# Pairing a minibinder with the strand edge of an AsnC family regulator

This site poses two chemical problems at once. A β-strand offers backbone amides and carbonyls that need precisely aligned hydrogen-bond partners, while beside it methionine, leucine and aromatic side chains form a greasy surface interspersed with polar groups. The target is an AsnC family transcriptional regulator from Pedobacter, possibly a single domain of it, and the binder has 89 residues.

Target sequence: MEPFKPDQTDIGILRLLQEDGKMPYKELAEKLGKSINPINERIKRLKAEGYISATVALLDLQKLGGTFIAFPHINLTNHLESTMSLFMAKMVEYPEVMECYHLTGHYDFMLKVVMPSMAHYNTFLKEKITILPYVGNVQSFLALSEVKRKMTYPYL

Starting binder: GSAIVTVRFNVGRNEFVLIFTVDSDEDDFEEQIEDRLDDQLDNFIELLDDPDLSPEDLPITAELVDGGETTNYDVVIDPDGRTIRVIRQ

This is the structural model for those sequences.
């Protein structure tokens, strides 16, 4: 069975929808030079195949009272595959962890954590991160402001 | 010109790090650092509300780098007076 591969029209749909997830199918069709029915079927397939993984609202957290944003950089006590897998599974599980990256360099992982305050963040680190036996040192870089947060990929 | 300031403190095994710039053309580095940290004053006060922490048990330092020269400061939080003082070491 051949895996599905998006064609140029599918890529056009993805490009437009990532900028405006509620764009009417008629407008999509007009911009792509296609009729509405093929566009609707293509979107269904893109969703079914997971190319469109979700549609969500982006919130303005400043209007909701602001947030504390931190980037913990974490070293593990060892680099065994089992230890790495346990840590990654916990990061996937924790709703406070917005992003988790396995890095090259001095630290093994970098997270993005968003909390109501520095005190909430400290409690999260104590109770859910540094309590893990395979977690070594943590260095938390604090965001002074959020200058830009972009969810779109410019190379489609 | 700009000077780079790095503020550090530890709570347990976690090091908190804030990095910002100040104007190296001005003669008031302590005041500039105080002003920048004042944006975080409520966060510091709330953090220090933890009965297991006190200002004396939370040493906060700032390192200023200007053109290769380094100056170090102590950062003193007074939660009751709601002030931050930056004192050259």
């Amino acid at each position: 069975m051949e895996p599905f591969k998006p064609d140029q029209t599918d890529i056009g749909i993805l490009r437009l929808l990532q900028e405006d997830g509620k764009m009417p199918y008629k407008e999509l069709a007009e911009k792509l030079g296609k009729s509405i029915n093929p566009i609707n079927e293509r979107i269904k397939r893109l969703k079914a195949e997971g190319y469109i993984s979700a549609t969500v609202a982006l919130l303005d957290l400043q209007k909701l009272g602001g947030t504390f944003i931190a980037f913990p950089h974490i070293n593990l006590t060892n680099h065994l595959e089992s230890t790495m897998s346990l840590f990654m599974a916990k990061m996937v599980e924790y709703p406070e962890v917005m992003e988790c990256y396995h890095l090259t360099g001095h630290y093994d992982f970098m997270l993005k954590v968003v909390m109501p305050s520095m005190a909430h963040y400290n409690t999260f680190l104590k109770e859910k991160i540094t309590i893990l036996p395979y977690v070594g040192n943590v260095q938390s870089f604090l965001a002074l402001s959020e200058v830009k947060r972009k969810m779109t990929y410019p190379y489609l | 010109g700009s000077a780079i300031v790095t503020v550090r403190f530890n709570v347990g095994r976690n090091e908190f790090v804030l990095i910002f710039t100040v104007d190296s053309d001005e003669d008031d580095f302590e005041e500039q650092i105080e002003d920048r940290l004042d944006d975080q004053l409520d966060n510091f006060i709330e953090l220090l509300d933890d009965p297991d922490l006190s200002p004396e048990d939370l040493p906060i330092t700032a390192e200023l780098v200007d053109g290769g020269e380094t100056t170090n400061y102590d950062v003193v939080i007074d939660p009751d007076g709601r002030t931050i003082r930056v004192i050259r070491q």

All structures and binding changes here are computed predictions, not measurements.

At the start, the binder's second strand pairs with target residues Val138, Ser140 and Leu142, while its first helix lies against the target helix bearing Met118, Ala119 and Asn122. Throughout, Phe68 and residues numbered above 100 belong to the target, and all others to the binder. Each variant is made from, and compared with, the best design so far.

## The pairing strand

Could you say whether N14Y is favourable for binding? No, it is predicted to be unfavourable. Asn14, at the start of the binder's pairing strand, rests against the target's Leu125 and Val138. Tyrosine keeps both and reaches Thr130, but binder Glu46 loses its hydrogen bond to Ser117. The bulky ring may shift the binder enough to cost a bond elsewhere.

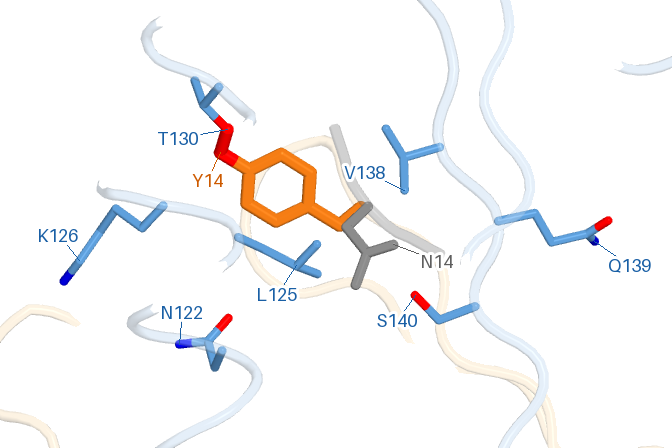
N14Y near target Leu125, Thr130 and Val138, with the old side chain gray, the new one orange and target residues blue. Throughout, dashed lines are the polar contacts of just the one model drawn; the description keeps to bonds found in a majority of the models.

Should we keep E15S+L18I+N43M, cut it, or be indifferent? Cut it; predicted binding worsens greatly. Ser15 preserves the strand pairing and adds a bond to Val138's backbone, but loses glutamate's hydrogen bond and packing with Gln139. Ile18 adds Leu144. In the helix, Met43 gains Leu142 but cannot make asparagine's hydrogen bond to the Met118 backbone. The extra nonpolar contact seems a poor exchange for those polar links.

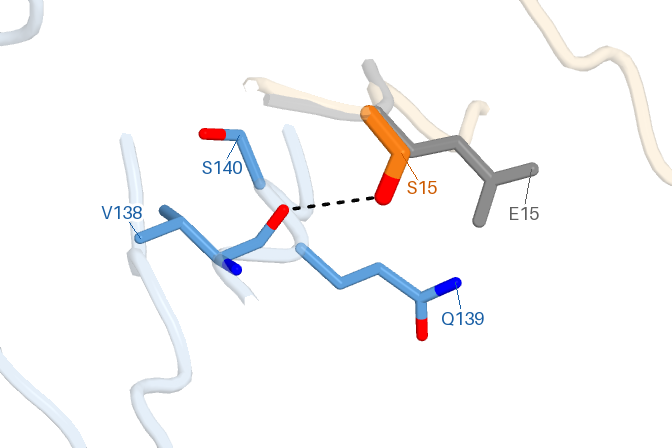
E15S beside target Val138, Gln139 and Ser140.

Does F9G+E15L+Q40R compromise recognition of the target? Yes, predicted recognition suffers severely, and no reliable complex emerges. Phe9 and Gln40 only graze the target, but glycine may destabilize the binder's first strand, and arginine brings charge near a nonpolar patch. Leucine also cannot supply Glu15's side-chain bond to Gln139. Any of these could contribute.

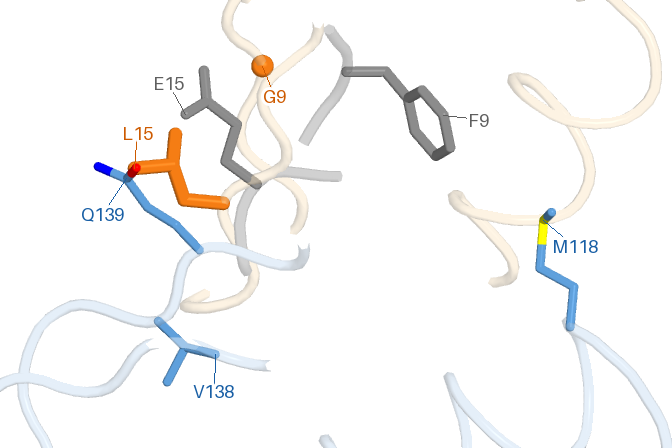
E15L and F9G with target Met118, Val138 and Gln139.

Is V17Y+L18I+P51L a favourable change? Yes, it is predicted to be, and all three substitutions carry forward. Tyr17 keeps valine's backbone bonds and lies against Gln139 and Phe141, plausibly covering them more broadly. Ile18 extends from Leu142 to Leu144, and Leu51 brushes Asn122 while replacing a proline at the helix end. The gain comes despite binder Asp50 exchanging its salt bridge with Lys126 for contact with Ala119. No substitution can take sole credit.

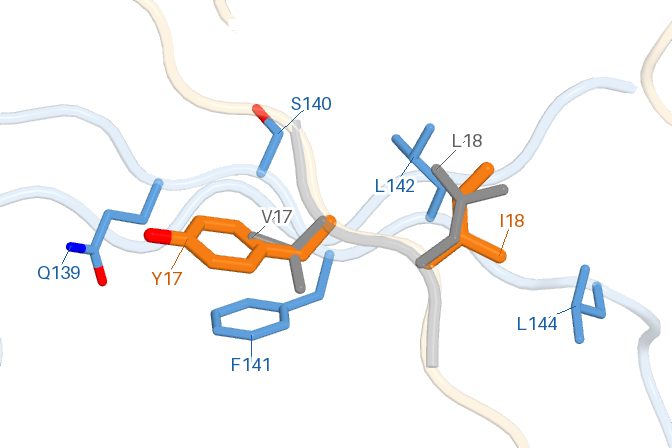
V17Y and L18I along target residues Gln139 to Leu142, with Leu144.

## The strand and its neighbouring helix

What is the call on F16M+Y17F+E46D: keep, cut or indifferent? Cut; modelled binding worsens. Phe16 nestles among target Tyr121, Leu125, Ser140 and Leu142, whereas methionine reaches only Tyr121 and Leu142. Phe17 retains tyrosine's contacts. The shorter Asp46 loses the Ser117 hydrogen bond and hardly reaches Ala119. Reduced coverage at 16 and reduced reach at 46 are both plausible causes.

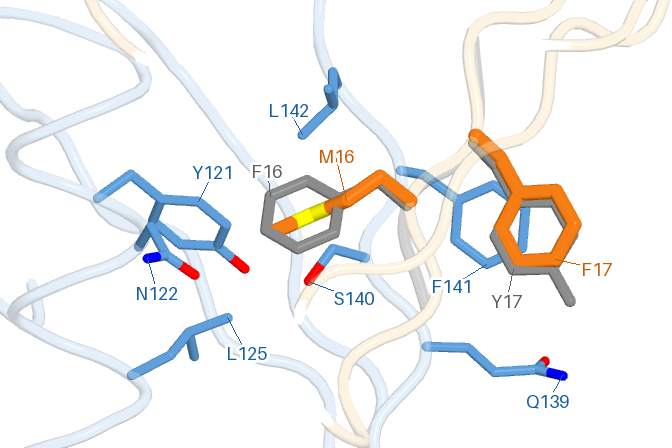
Y17F and F16M with target Tyr121, Leu125, Phe141 and Leu142.

Does E46P compromise recognition? Yes, severely, according to the prediction. Glu46 bonds to target Ser117 and leans on Ala119; proline loses the bond and most of that contact. Binder Asn43 also loses its bond to the Met118 backbone. Proline has no amide hydrogen to donate within a helix, so it probably distorts this segment as well as removing a polar partner.

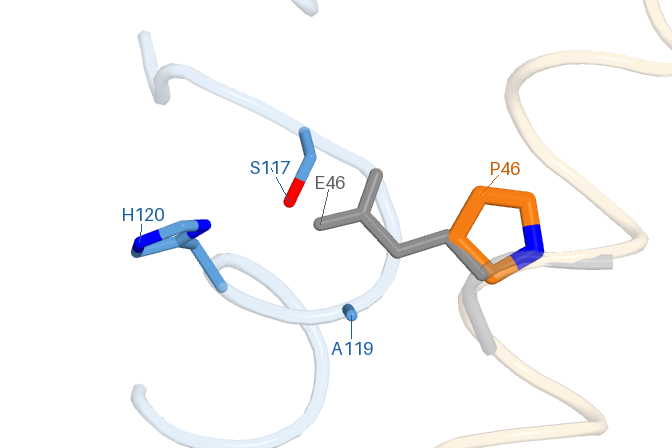
E46P beside target Ser117, Ala119 and His120.

Would F20L+N43V+L47A be favourable? No, it is predicted to be highly unfavourable, leaving the binder's placement uncertain. Beforehand, Phe20 touches Leu144, Asn43 bonds to Met118, and Leu47 covers Met118 and Asn122. The replacements shrink two hydrophobic side chains and remove a hydrogen-bonding group, which probably weakens several supports together.

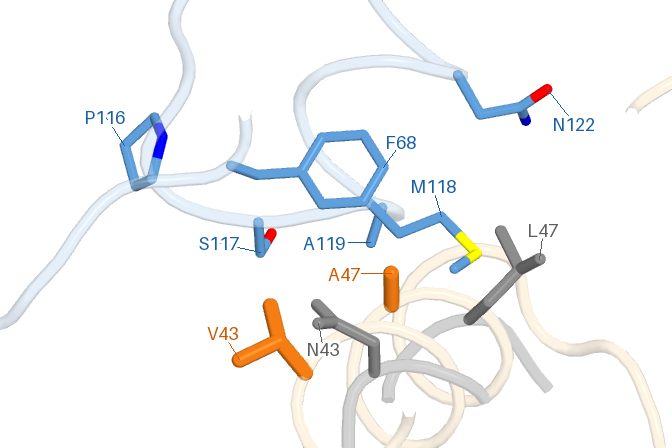
L47A and N43V near target Phe68, Met118 and Asn122, with the variant laid onto the earlier design's pose.

Is F16L+Y17W+Q40I one to keep, cut or shrug at? Cut; predicted binding falls sharply, with no dependable docking. Leucine may underfill Phe16's place against Tyr121 and Leu142, while tryptophan may crowd the Gln139 and Phe141 surface that Tyr17 covers. Isoleucine replaces the marginally engaged Gln40 with a residue less suited to helices. Their effects cannot be separated.

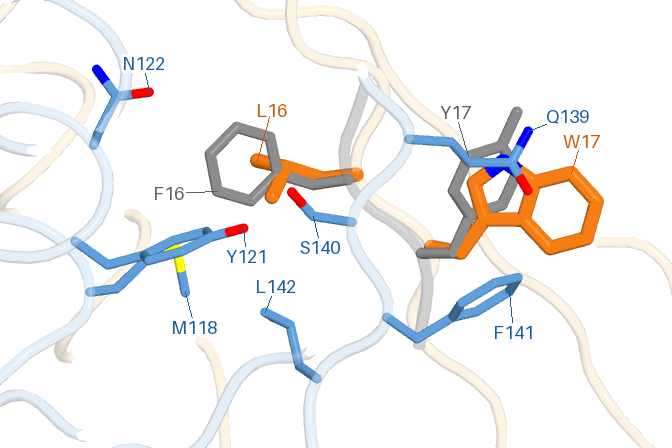
Y17W and F16L with target Tyr121, Gln139, Phe141 and Leu142.

Is recognition compromised by V11N+I18L+D50M? Yes, the predicted loss is large, and the binder finds no convincing position. The original residues touch Asn122 (Val11), Leu142 and Leu144 (Ile18), and Ala119 (Asp50). Leucine at 18 already docks in the starting design, so suspicion leans toward swapping strand-friendly valine for asparagine, or the helix-end carboxylate for methionine.

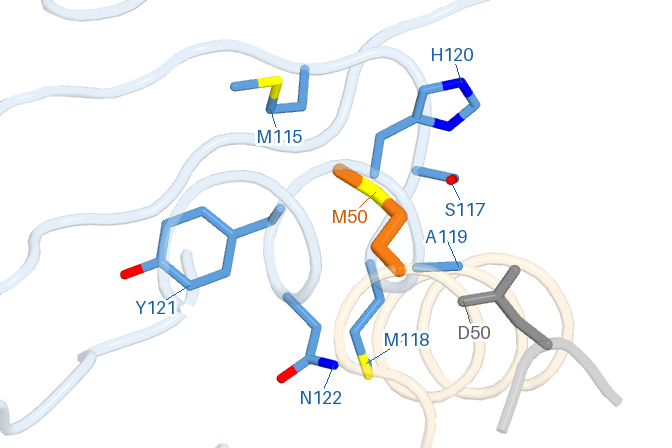
D50M near target Met118, Ala119 and Asn122, with the variant superimposed on the earlier design's pose.

## The Met118 and Leu144 patch, and the binder's periphery

Could you say whether R36T favours binding? Yes, the prediction is favourable, and Thr36 carries forward. Arg36, in the binder's first helix, only skims target Leu144, whereas threonine settles against it. A short, uncharged side chain with a methyl group probably suits this leucine better than a long, charged one. The improvement comes even though binder Arg13 loses its bond to the Val135 backbone.

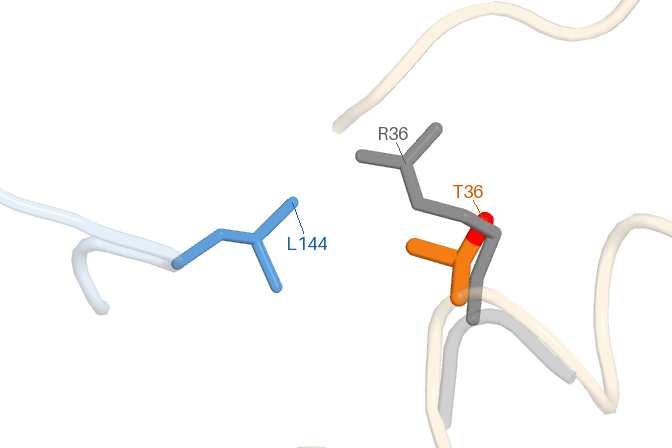
R36T beside target Leu144.

Keep, cut or indifferent for F9W+D28N+D57E? Indifferent; computed binding is about flat, and none is adopted here. Trp9 touches Met118 and Leu142, as Phe9 by now does, so the larger ring appears tolerated. Loop positions 28 and 57 make no lasting target contact before or after. Arg13 regains its Val135 bond without evident benefit.

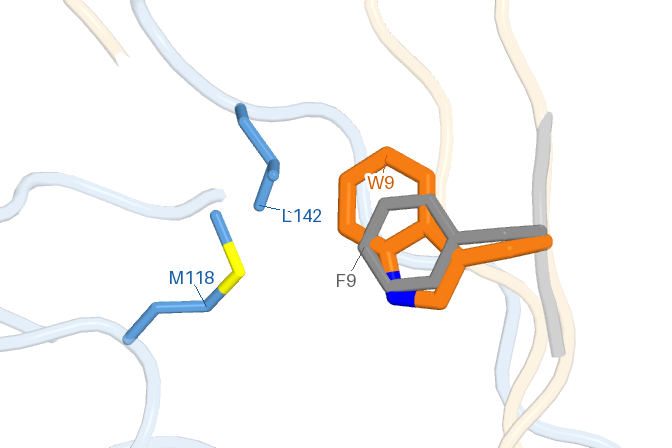
F9W against target Met118 and Leu142.

Does V76F compromise recognition? No, predicted recognition is essentially unaffected, and Val76 stays. Neither valine nor phenylalanine at this position in the binder's fourth strand engages the target, so the added bulk has nothing there to bind. Again the Arg13 bond to Val135 returns to little effect.

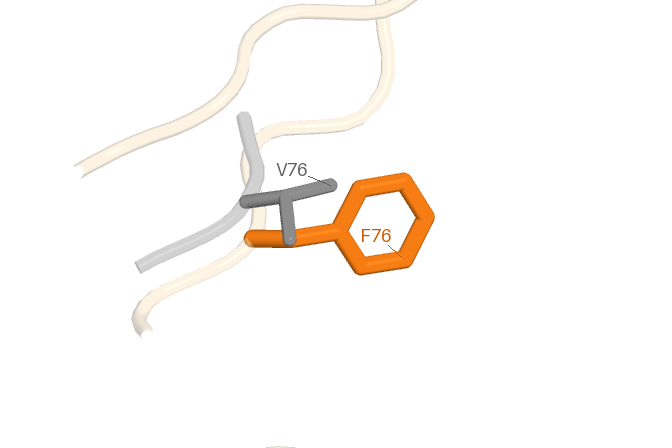
V76F, with no target residue close enough to be drawn.

Is S2T+F9W+Q40F favourable for binding? No, it is predicted to be strongly unfavourable, and no trustworthy complex forms. Ser2 lies away from the interface, Phe9 touches Met118 and Leu142, and Gln40 grazes the patch around Phe68 and Leu144. Trp9 is tolerated in the earlier variant, and aromatic rings would seem to suit this surface, so the contacts do not explain the result.

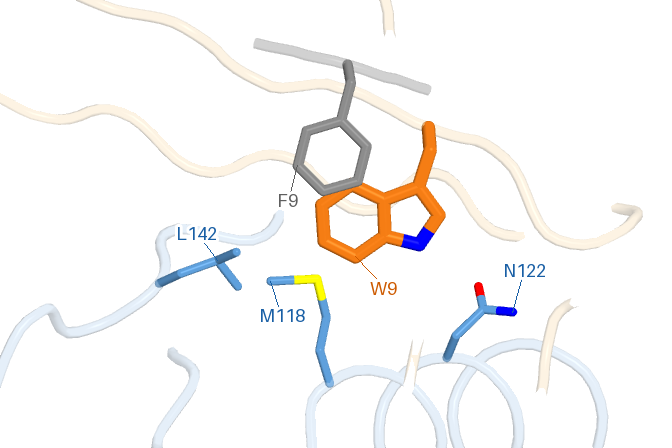
F9W near target Met118, Asn122 and Leu142, with the variant overlaid on the earlier design's pose.

What about F16K+T36W+E46H: keep, cut or indifferent? Cut; expected binding drops steeply, and the docking becomes unreliable. Lysine would put a charge where Phe16 meets Tyr121, Leu125 and Leu142, probably at a high cost in lost hydration. Tryptophan is much larger than the Thr36 that fits beside Leu144, and histidine may not reproduce Glu46's bond to Ser117.

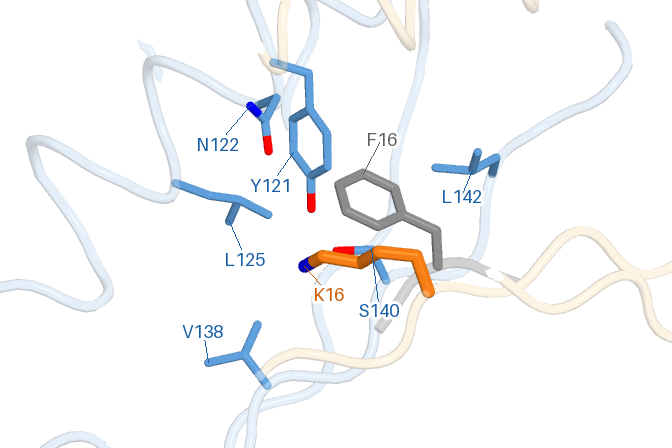
F16K among target Tyr121, Leu125 and Leu142, with the variant placed on the earlier design's pose.

Does F9W+Q40F+I87V compromise recognition? No, predicted recognition improves, and all three carry forward. Trp9 keeps Met118 and Leu142, and Phe40 turns glutamine's glancing contacts into packing against Leu144, which binder Phe20 and Thr36 relinquish. Arg13 gains backbone bonds with Val135 and Val138, and Tyr17 adds contact with Ser140. Val87 stays clear of the target.

The same two aromatics fare far worse with S2T in place of I87V. Since neither position 2 nor 87 contacts the target in the docked designs, the contrast may reflect the binder's own fold or a sensitive prediction.

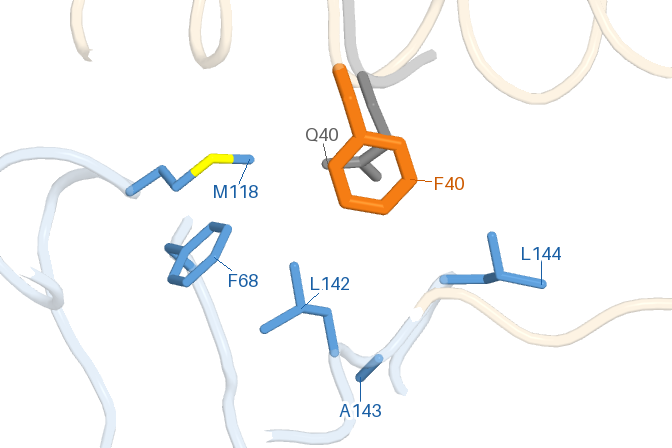
Q40F with target Phe68, Met118, Leu142 and Leu144.

## The Phe141 face and the helix contacts

Would you call Y17F+N43V+D50V favourable? No, it is predicted to be very unfavourable, with no credible binding arrangement. Phe17 retains the ring that lies against Gln139 and Phe141, and keeps those contacts in an earlier variant. The valines are likelier culprits: both are poor helix formers, Val43 cannot make asparagine's bond to Met118, and Val50 removes the carboxylate beside Ala119.

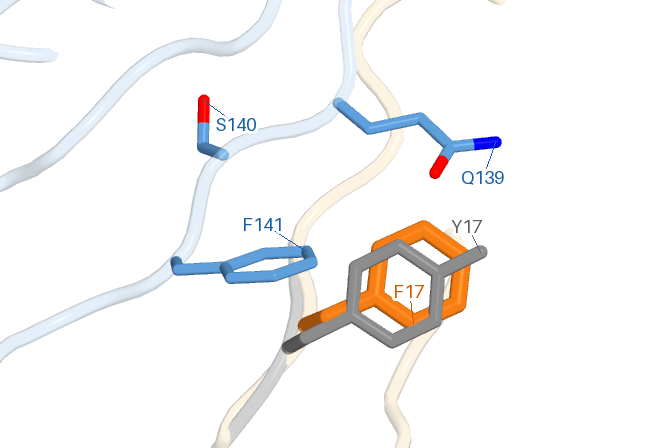
Y17F beside target Gln139, Ser140 and Phe141.

Should W9F+N14D+Y17V be kept, cut or met with indifference? Cut; predicted binding worsens. Phe9 holds Met118 but loses Leu142, and Val17 keeps the strand pairing but loses its packing against Ser140. Asp14 still touches Leu125, now placing a charge beside it. Arg13's backbone pairing with Val138 also goes. The smaller side chains may cover the target less well, though the new charge could contribute.

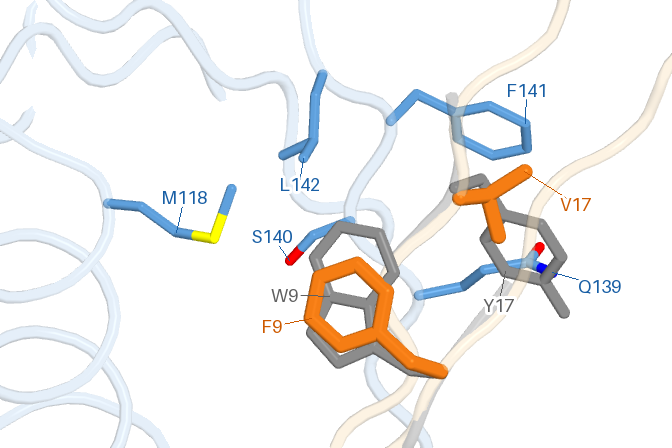
Y17V and W9F with target Met118, Gln139, Phe141 and Leu142.

Does Y17L+N43L+L47I compromise recognition? Yes, the modelled damage is large. Leu17 keeps its backbone bonds but no longer rests against Ser140. Leu43 gains Phe68 while losing the hydrogen bond to Met118, and Ile47 adds Ala119. Binder Phe44 also leaves Met118. As with Met43, added hydrophobic contact does not appear to make up for the accompanying losses.

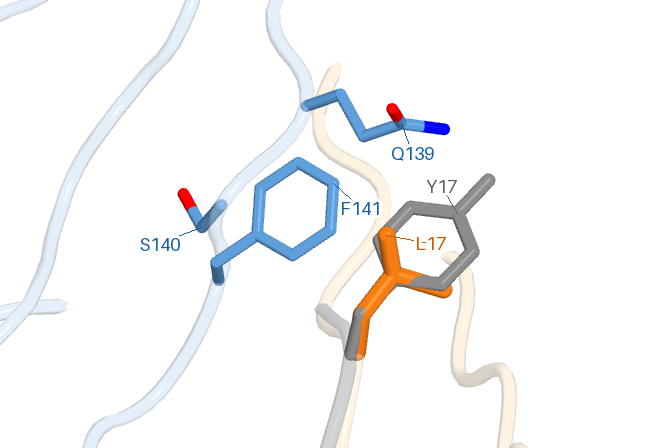
Y17L beside target Gln139, Ser140 and Phe141.

## What the target wants from a binder

The best design overall carries F9W+V17Y+L18I+R36T+Q40F+P51L+I87V. Its predicted binding is far better than the start's, and its interface is modelled with confidence.

Final binder: GSAIVTVRWNVGRNEFYIIFTVDSDEDDFEEQIEDTLDDFLDNFIELLDDLDLSPEDLPITAELVDGGETTNYDVVIDPDGRTIRVVRQ

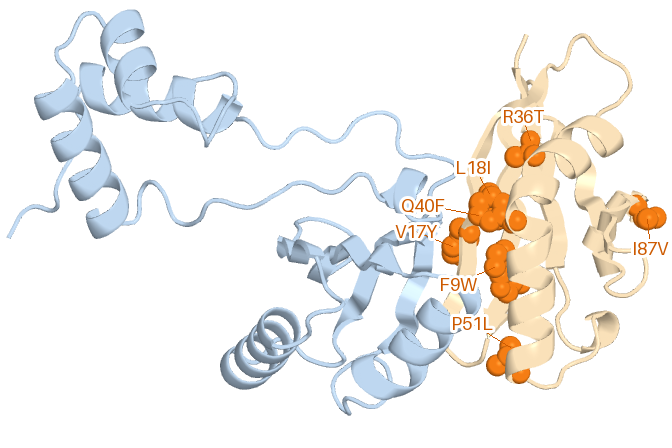
The whole final complex, with the target pale blue, the binder pale orange and side chains that differ from the start as orange spheres.

The predictions favor a binder that extends the target's sheet, with the backbones of Arg13, Glu15 and Tyr17 pairing with Val138, Ser140 and Leu142. Around that pairing they favor aromatic and aliphatic cover: Phe16 against Tyr121 and Leu142, Tyr17 and Ile19 over Phe141, and Trp9, Ile18, Phe40, Phe44 and Leu47 across the Met118, Leu142 and Leu144 surface. Small, neutral threonine is preferred to arginine at 36.

They also favor retaining well-placed polar side chains: Glu15 for Gln139, Asn43 for the Met118 backbone and Glu46 for Ser117. Every variant replacing one of these fares worse, although only position 46 is changed alone.

The changes to avoid are proline at 46, tyrosine at 14 and, on evidence from combined substitutions, smaller or charged residues at 16 and hydrophobic replacements for those polar partners. Added contacts alone are a poor guide to predicted affinity at this site.